Fitting a nanobody to a DUF2239 family protein

A tryptophan sits among alanines, a methionine and several arginines on a mostly helical patch of our target, a DUF2239 family protein from Pseudomonadota. The binder is a nanobody, and each candidate alters the running best, initially the starting design. All structures and outcomes here are computed predictions, and real binding may differ.

Target: MTTYTAFENHTLVAQGDMNAMISAQREALPRGVNLLIYDDSTGKVRDVDLRDAPPPSRGRPKMGVKAREITLLPRHWDWLSGQKGGSSAVLRRLVDAEISKAAGARHDNERQTTTYAFMSSIGGDLPDFEEASRRLFANDWMGFATIIAPWPADVRNYALHLAREQT

Starting nanobody: QVQLQESGGGLVQAGGSLRLSCVASGRTFSDAPMVWFRQAPGKERKFVAAIGQSKTYYAESVKGRFTISRDNAKNTVHLQMNSLKPEDTAVYYCHSWTIFSPDEYWGKGTQVTVSS

Modelled complex:
């Protein structure tokens, strides 16, 4: 599941899926504010089209599933048949869990790149930006965290979140 | 349960010195930066100094006069303030956060008053 974080200047104002970002941007427009919305997995700005929200369906759209035949071992079918919700729903849940697990796993270089993308976008004026970047790419967590201490709190905390090792 | 407790503030004449201490409890902070901020009346809280493992960083207004140090065995950070000026008058706050959690920690502050 792709998640986003929205900033008004240097203040975090929303987090969630794209629908949450659309809602936050709609709430900000009367104040004349265009939010900076970051993809949490890449640190890159994502544009929001306020016309992207789907209207409620009039005819009840079908789920976006596609049928394909698969072959499993008898013990797999036995296990699935014992589960609540039916074999297809169970398999979708298991596959979604595995997709989420893989999406949460990141290489160190990806964390550095994601963090840098955010920092370079939001913070041309941040103190010691270039030295902070050097610490980040050197995998010097303590040095990075120390030098960004004077940064605005929401920006600092999100940068630390993007950079820190997930376990 | 994590707490930061500042001490060492007081009234001092311009040109004098004070040494602030901040003792952390509830966890070890040897893996986290320790930071001093200060807030003058009616002003925003401003960065003063930070220390990581051994590297230190200072606001330009205090460079050469203030020295930050840490004693990890006592879970304590110090701020040695020399050549104090009336503009250093503020409440001084100890601050930190951890690498493994989004939690922020602030002390309650200690008043430093520098008379002219």
């Amino acid at each position: 599941m792709t998640t986003y974080t929205a900033f008004e200047n240097h203040t975090l104002v929303a987090q969630g899926d794209m629908n949450a970002m659309i809602s936050a941007q709609r709430e900000a427009l009367p104040r004349g504010v265009n939010l900076l919305i970051y993809d949490d997995s890449t640190g890159k700005v994502r544009d929001v089209d306020l016309r992207d929200a789907p209207p409620p369906s009039r005819g009840r759209p079908k789920m976006g599933v596609k049928a394909r035949e698969i072959t499993l071992l008898p013990r797999h079918w036995d296990w699935l048949s014992g589960q609540k919700g039916g074999s297809s729903a169970v398999l979708r849940r298991l596959v979604d869990a595995e997709i989420s697990k893989a999406a949460g796993a990141r290489h160190d270089n990806e964390r550095q790149t994601t963090t840098y993308a955010f920092m370079s976008s939001i913070g041309g004026d941040l103190p010691d930006f270039e030295e902070a970047s050097r610490r980040l790419f050197a995998n010097d967590w303590m040095g990075f965290a120390t030098i960004i201490a004077p940064w605005p709190a929401d920006v600092r905390n999100y940068a630390l979140h993007l950079a820190r090792e997930q376990t | 349960q994590v707490q930061l407790q500042e001490s060492g503030g007081g009234l001092v004449q311009a040109g004098g010195s004070l040494r602030l201490s901040c003792v952390a409890s509830g966890r070890t902070f040897s893996d986290a930066p320790m930071v001093w901020f200060r807030q003058a009346p009616g002003k925003e809280r401003k960065f003063v100094a930070a220390i990581g493992q051994s590297k230190t960083y200072y606001a330009e207004s205090v460079k050469g006069r203030f020295t930050i140090s840490r004693d990890n065995a006592k879970n304590t950070v110090h701020l040695q303030m020399n050549s104090l000026k009336p503009e250093d008058t503020a409440v001084y706050y100890c601050h930190s956060w951890t690498i493994f959690s989004p939690d922020e920690y602030w002390g309650k502050g200690t008043q430093v008053t520098v008379s002219s």

Numbering is sequential along each chain, with no antibody scheme. Residues named below with numbers up to 116 are the binder's, and higher ones are the target's.

Problem: A32, in the binder's CDR1 loop, grazes the target's M142. How does A32K fare against the running best?

Solution: It is predicted to fare far worse, with no reliable bound pose. A positive charge may be unwelcome beside the greasy methionine.

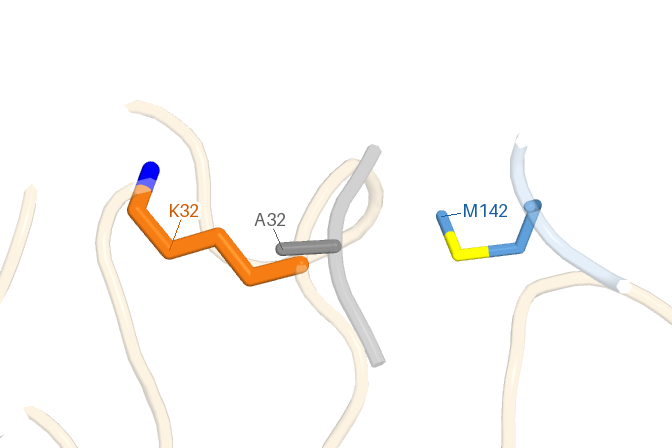
A32K near M142, with the old side chain gray, the new one orange and target residues blue. These views use one predicted model apiece and draw its polar contacts as dashes; the text counts only contacts that most of the models share.

Problem: Neighboring D31 also only brushes M142. Is D31Y a downgrade?

Solution: Yes, a large predicted downgrade, and the model settles on no convincing pose. So faint an original contact does not explain the loss.

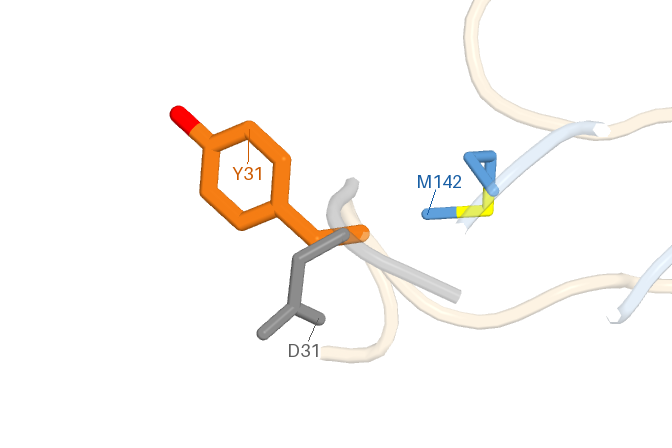
D31Y near the target's M142.

Problem: W97, in CDR3, rests against A145, A149, R156 and L160. Should W97F be prioritized?

Solution: Yes, predicted binding rises, and it becomes the running best. Phenylalanine keeps those partners, while binder I99 gains contact with A145. The smaller ring probably sits more comfortably over the alanines.

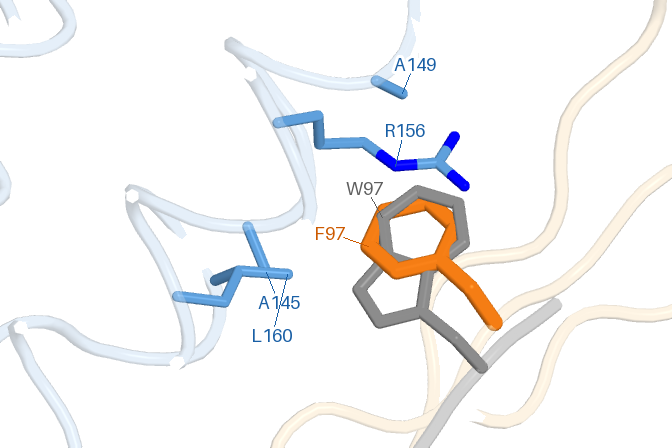
W97F with the target's A145, A149, R156 and L160.

Problem: P33 in CDR1 lies against M142, A145 and T146, and Q53 in CDR2 against M142. How does P33V/Q53D compare in affinity?

Solution: It outperforms the running best in the prediction, and both changes carry forward. V33 keeps A145 and T146, while D53 only skims M142. Elsewhere, I99 shifts from A145 to L160, framework F47 replaces V35 against A149, and T98 gains a backbone hydrogen bond to R164. The binder seems to settle differently, though neither change can take sole credit.

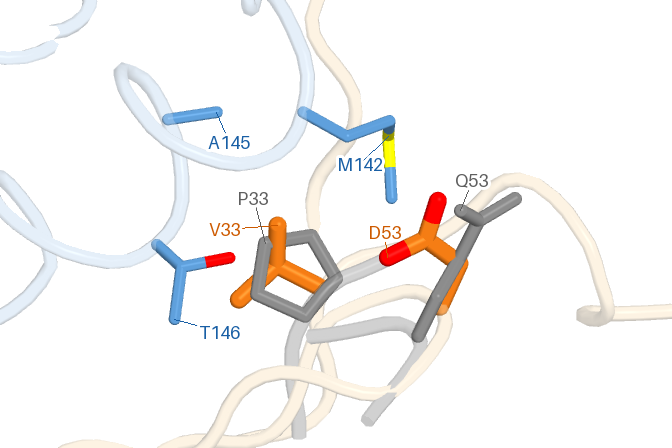
P33V/Q53D with the target's M142, A145 and T146.

Problem: I99, in CDR3, touches W141 and L160 and has a backbone hydrogen bond to R164. How does I99V fare?

Solution: About equally in the model, so I99 stays. Valine preserves these contacts, suggesting that isoleucine's extra carbon adds little.

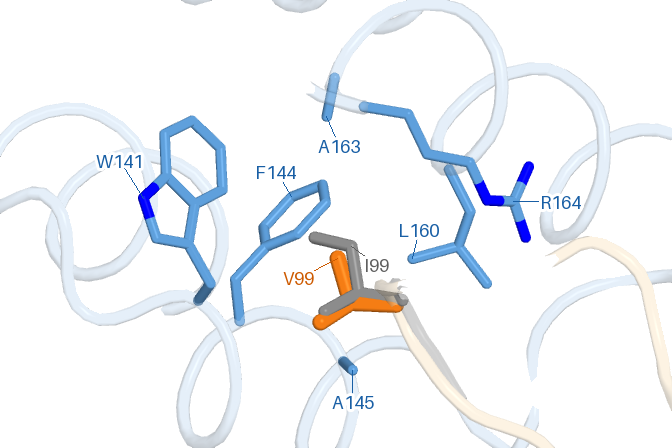
I99V with target residues including W141, L160 and R164.

Problem: K55, in CDR2, forms a salt bridge with D140 but lies near the like-charged R135. F100, in CDR3, leans on M142. Is K55N/F100D a step down?

Solution: No, it is a predicted lateral move, and is set aside. N55 hydrogen-bonds to R135 and meets G143 and T146, while D100 scarcely reaches R164. Relief from repulsion may offset the lost salt bridge and aromatic packing.

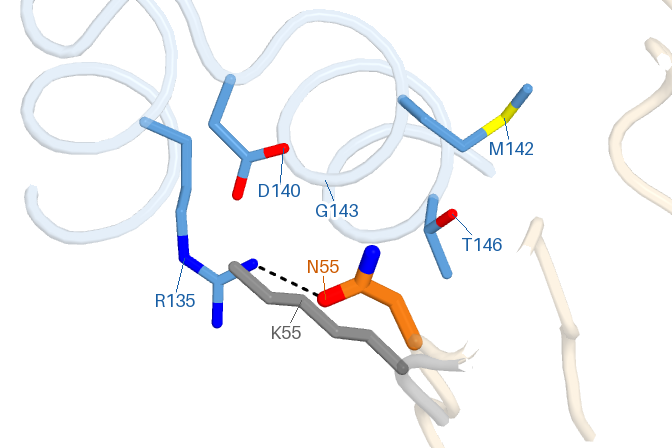
K55N with target residues including R135, D140, G143 and T146.

Problem: G52, in CDR2, lightly touches M142 and T146, and S101, in CDR3, has a backbone hydrogen bond to R164. Does G52E/S101N deserve priority?

Solution: No, expected binding falls sharply, and no dependable pose emerges. Glutamate may not fit where glycine lies close to the helix, but either change could be responsible.

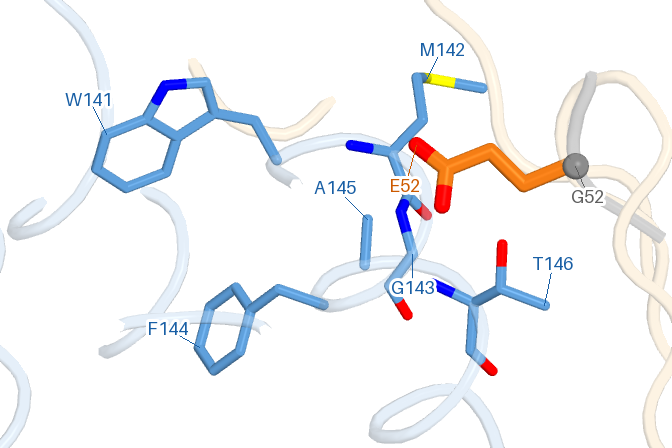
G52E laid onto the earlier design's pose, with target residues including M142 and T146.

Problem: A32 grazes M142, while I99 contacts W141, L160 and R164. How does the affinity of A32L/I99P compare?

Solution: It closely matches the running best in the prediction, and is not kept. L32 still just grazes M142. P99 retains W141 and the backbone bond, exchanging L160 for M142 and A145. Leucine's acceptance here hints that lysine's trouble at 32 involved charge more than bulk.

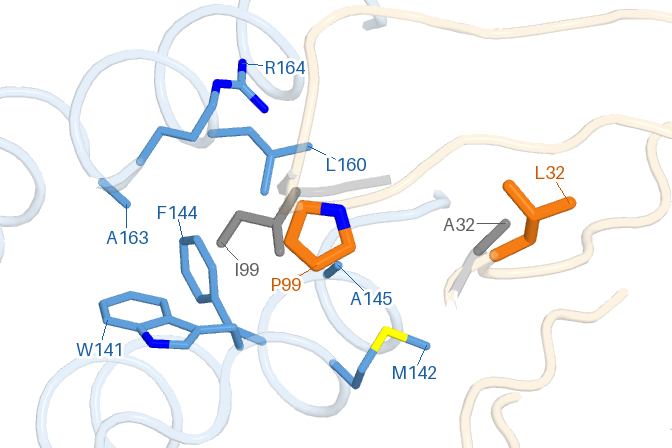
A32L/I99P with target residues including W141, M142, A145 and R164.

Problem: V33 nestles against A145 and T146. How does V33L fare?

Solution: Far worse, by prediction. Leucine reaches the same residues, but binder F97 loses A145. The longer side chain may prop the binder off a helix that compact proline and valine can approach closely.

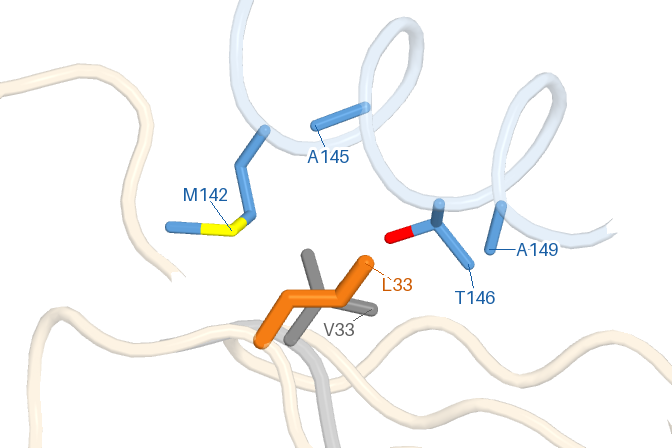
V33L with the target's M142, A145, T146 and A149.

Problem: Y57, in CDR2, hydrogen-bonds to D128 and lies against it, I147 and P150. S101 bonds to R164. Is Y57N/S101V a downgrade?

Solution: No, the model sees a sideways move, and the running best stands. N57 hydrogen-bonds to the backbone of T146 and I147, and binder K55 gains a salt bridge with E131. V101 has no lasting contact, and F47 and I99 lose some packing. Gains and losses plausibly cancel.

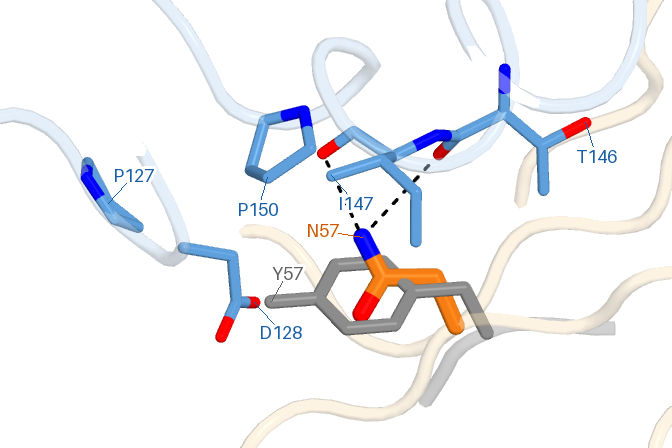
Y57N with target residues including D128, T146, I147 and P150.

Problem: Starting again from Y57, with its contacts to D128, I147 and P150, should Y57V be prioritized?

Solution: Yes, computed binding rises, making this the running best. Valine gives up D128 but fits against T146, I147 and P150, and K55 now reaches G143 and T146. A short nonpolar side chain probably lets CDR2 lie closer to this largely greasy surface.

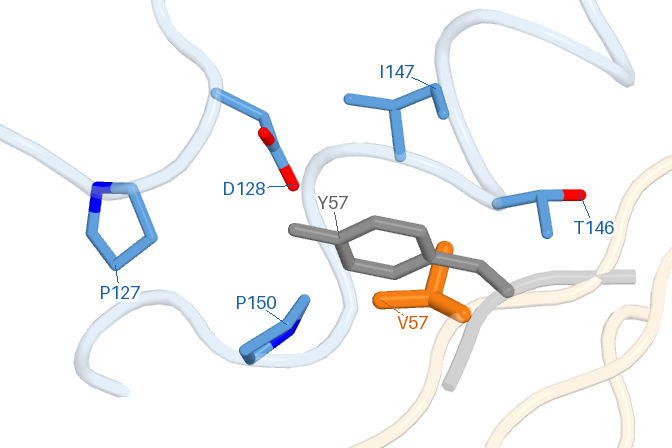
Y57V with target residues including D128, T146, I147 and P150.

Problem: F97 covers A145, A149, R156 and L160, and its CDR3 neighbor T98 bonds to R164 through the backbone. How does F97W/T98Y compare in affinity?

Solution: It falls short in the prediction and is dropped. Y98 keeps the backbone bond, but W97 misses A145, and binder H95 loses its hydrogen bond to R156. This agrees with the earlier preference for phenylalanine, although Y98 may contribute.

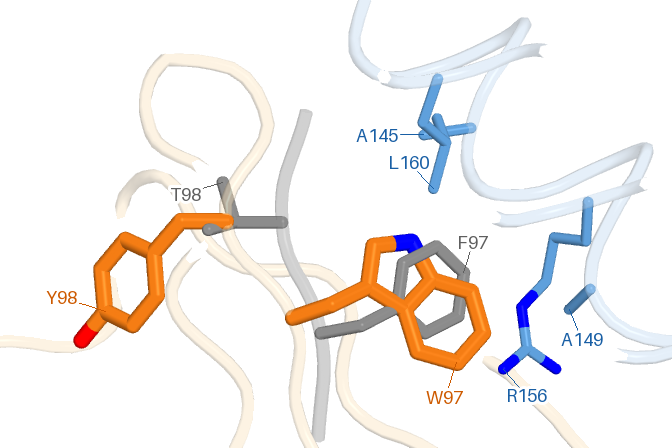
F97W/T98Y with the target's A145, A149, R156 and L160.

Problem: V35, at the end of CDR1, makes only glancing contact with A149. How does V35R fare?

Solution: It is predicted to fare far worse. Arginine packs against A149 and hydrogen-bonds to its backbone, but brings positive charge near R156, which loses contact with both H95 and F97. Repulsion and crowding likely outweigh the new bond.

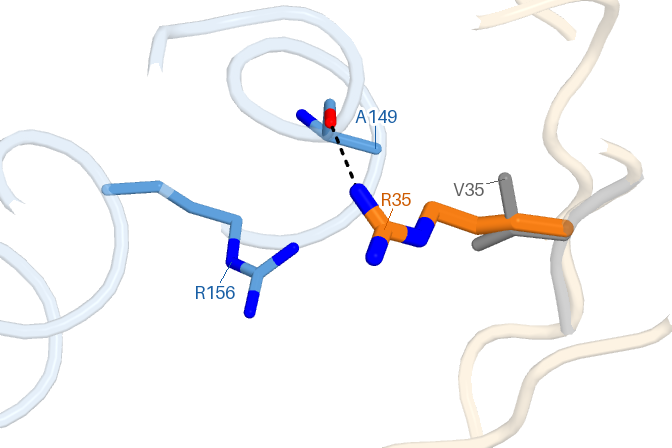
V35R with the target's A149 and R156.

Problem: T98 meets the target through its backbone bond to R164. Is T98N a step down?

Solution: No, it is essentially level in the model, so T98 remains. The bond persists, as expected when it needs no particular side chain.

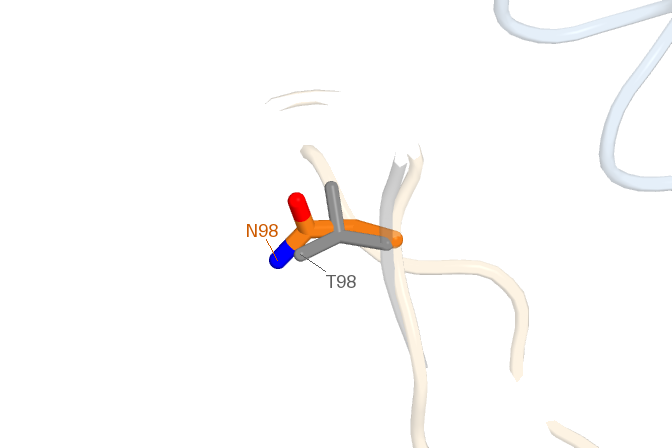
T98N, with no target residue close enough to be drawn.

Problem: I99 contacts W141, L160 and R164, and F100 rests on M142. Is I99Y/F100Q worth prioritizing?

Solution: Not particularly, as predicted binding is about unchanged, and the running best holds. Y99 keeps W141 and the backbone bond and swaps L160 for M142, while Q100 only brushes R164. Tyrosine may cover for the missing phenylalanine, or that ring may matter little.

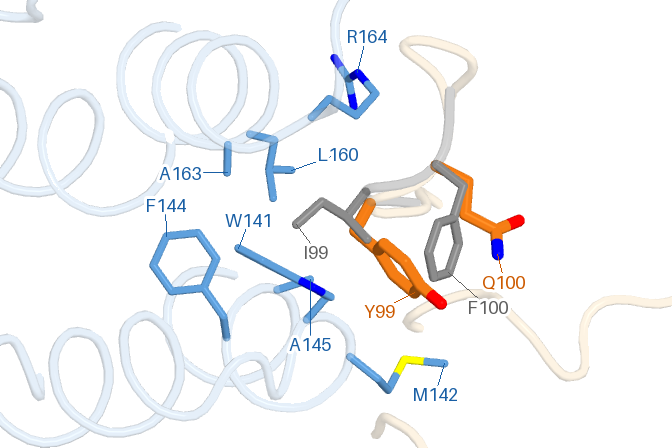
I99Y/F100Q with target residues including W141, M142, L160 and R164.

Problem: I99 still sits against W141 and L160, bonded to R164. How does I99F compare in affinity?

Solution: Its predicted affinity is a close match, so I99 stays. The ring reaches W141, F144, A163 and R164, leaves L160 and keeps the backbone bond. Broader contact brings no clear benefit, perhaps because the features shared by every variant here matter most.

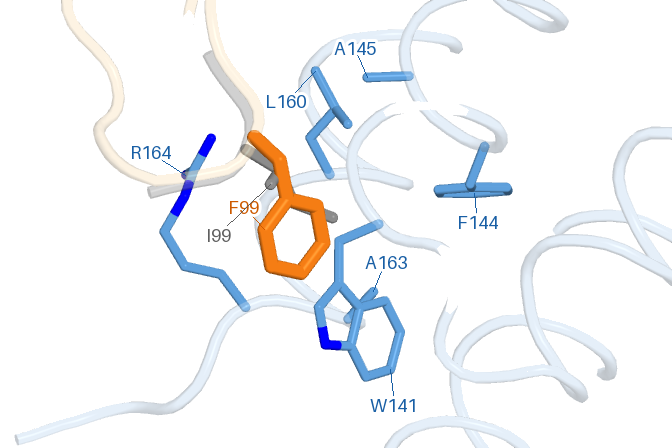
I99F with target residues including W141, F144, A163 and R164.

The overall best carries P33V/Q53D/Y57V/W97F. It is predicted to bind far better than the start, with moderate confidence in the modelled interface.

Final nanobody: QVQLQESGGGLVQAGGSLRLSCVASGRTFSDAVMVWFRQAPGKERKFVAAIGDSKTVYAESVKGRFTISRDNAKNTVHLQMNSLKPEDTAVYYCHSFTIFSPDEYWGKGTQVTVSS

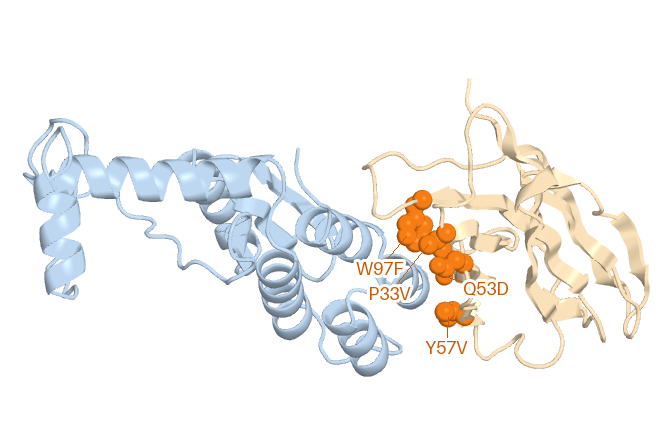
The final complex, with the target pale blue, the binder pale orange and side chains that differ from the start as orange spheres.

The predictions favor close, modestly sized nonpolar packing along the target's helix: a compact residue such as valine at binder position 33 against A145 and T146, valine at 57 against T146, I147 and P150, and phenylalanine at 97 over A145, A149, R156 and L160. Position 99 accepts varied nonpolar or aromatic side chains against W141, and backbone bonds from 98, 99 and 101 reach R164. Framework F47 covers A149 and P150, H95 hydrogen-bonds to R156, and E104 pairs with R156 and bonds to N157, though these three binder residues were never varied.

The predictions disfavor positive charge at 32 or 35, tyrosine at 31, leucine at 33, a return to tryptophan at 97, and the G52E/S101N pair. Extra contacts appear to be a poor bargain when they disturb the binder's hold on R156.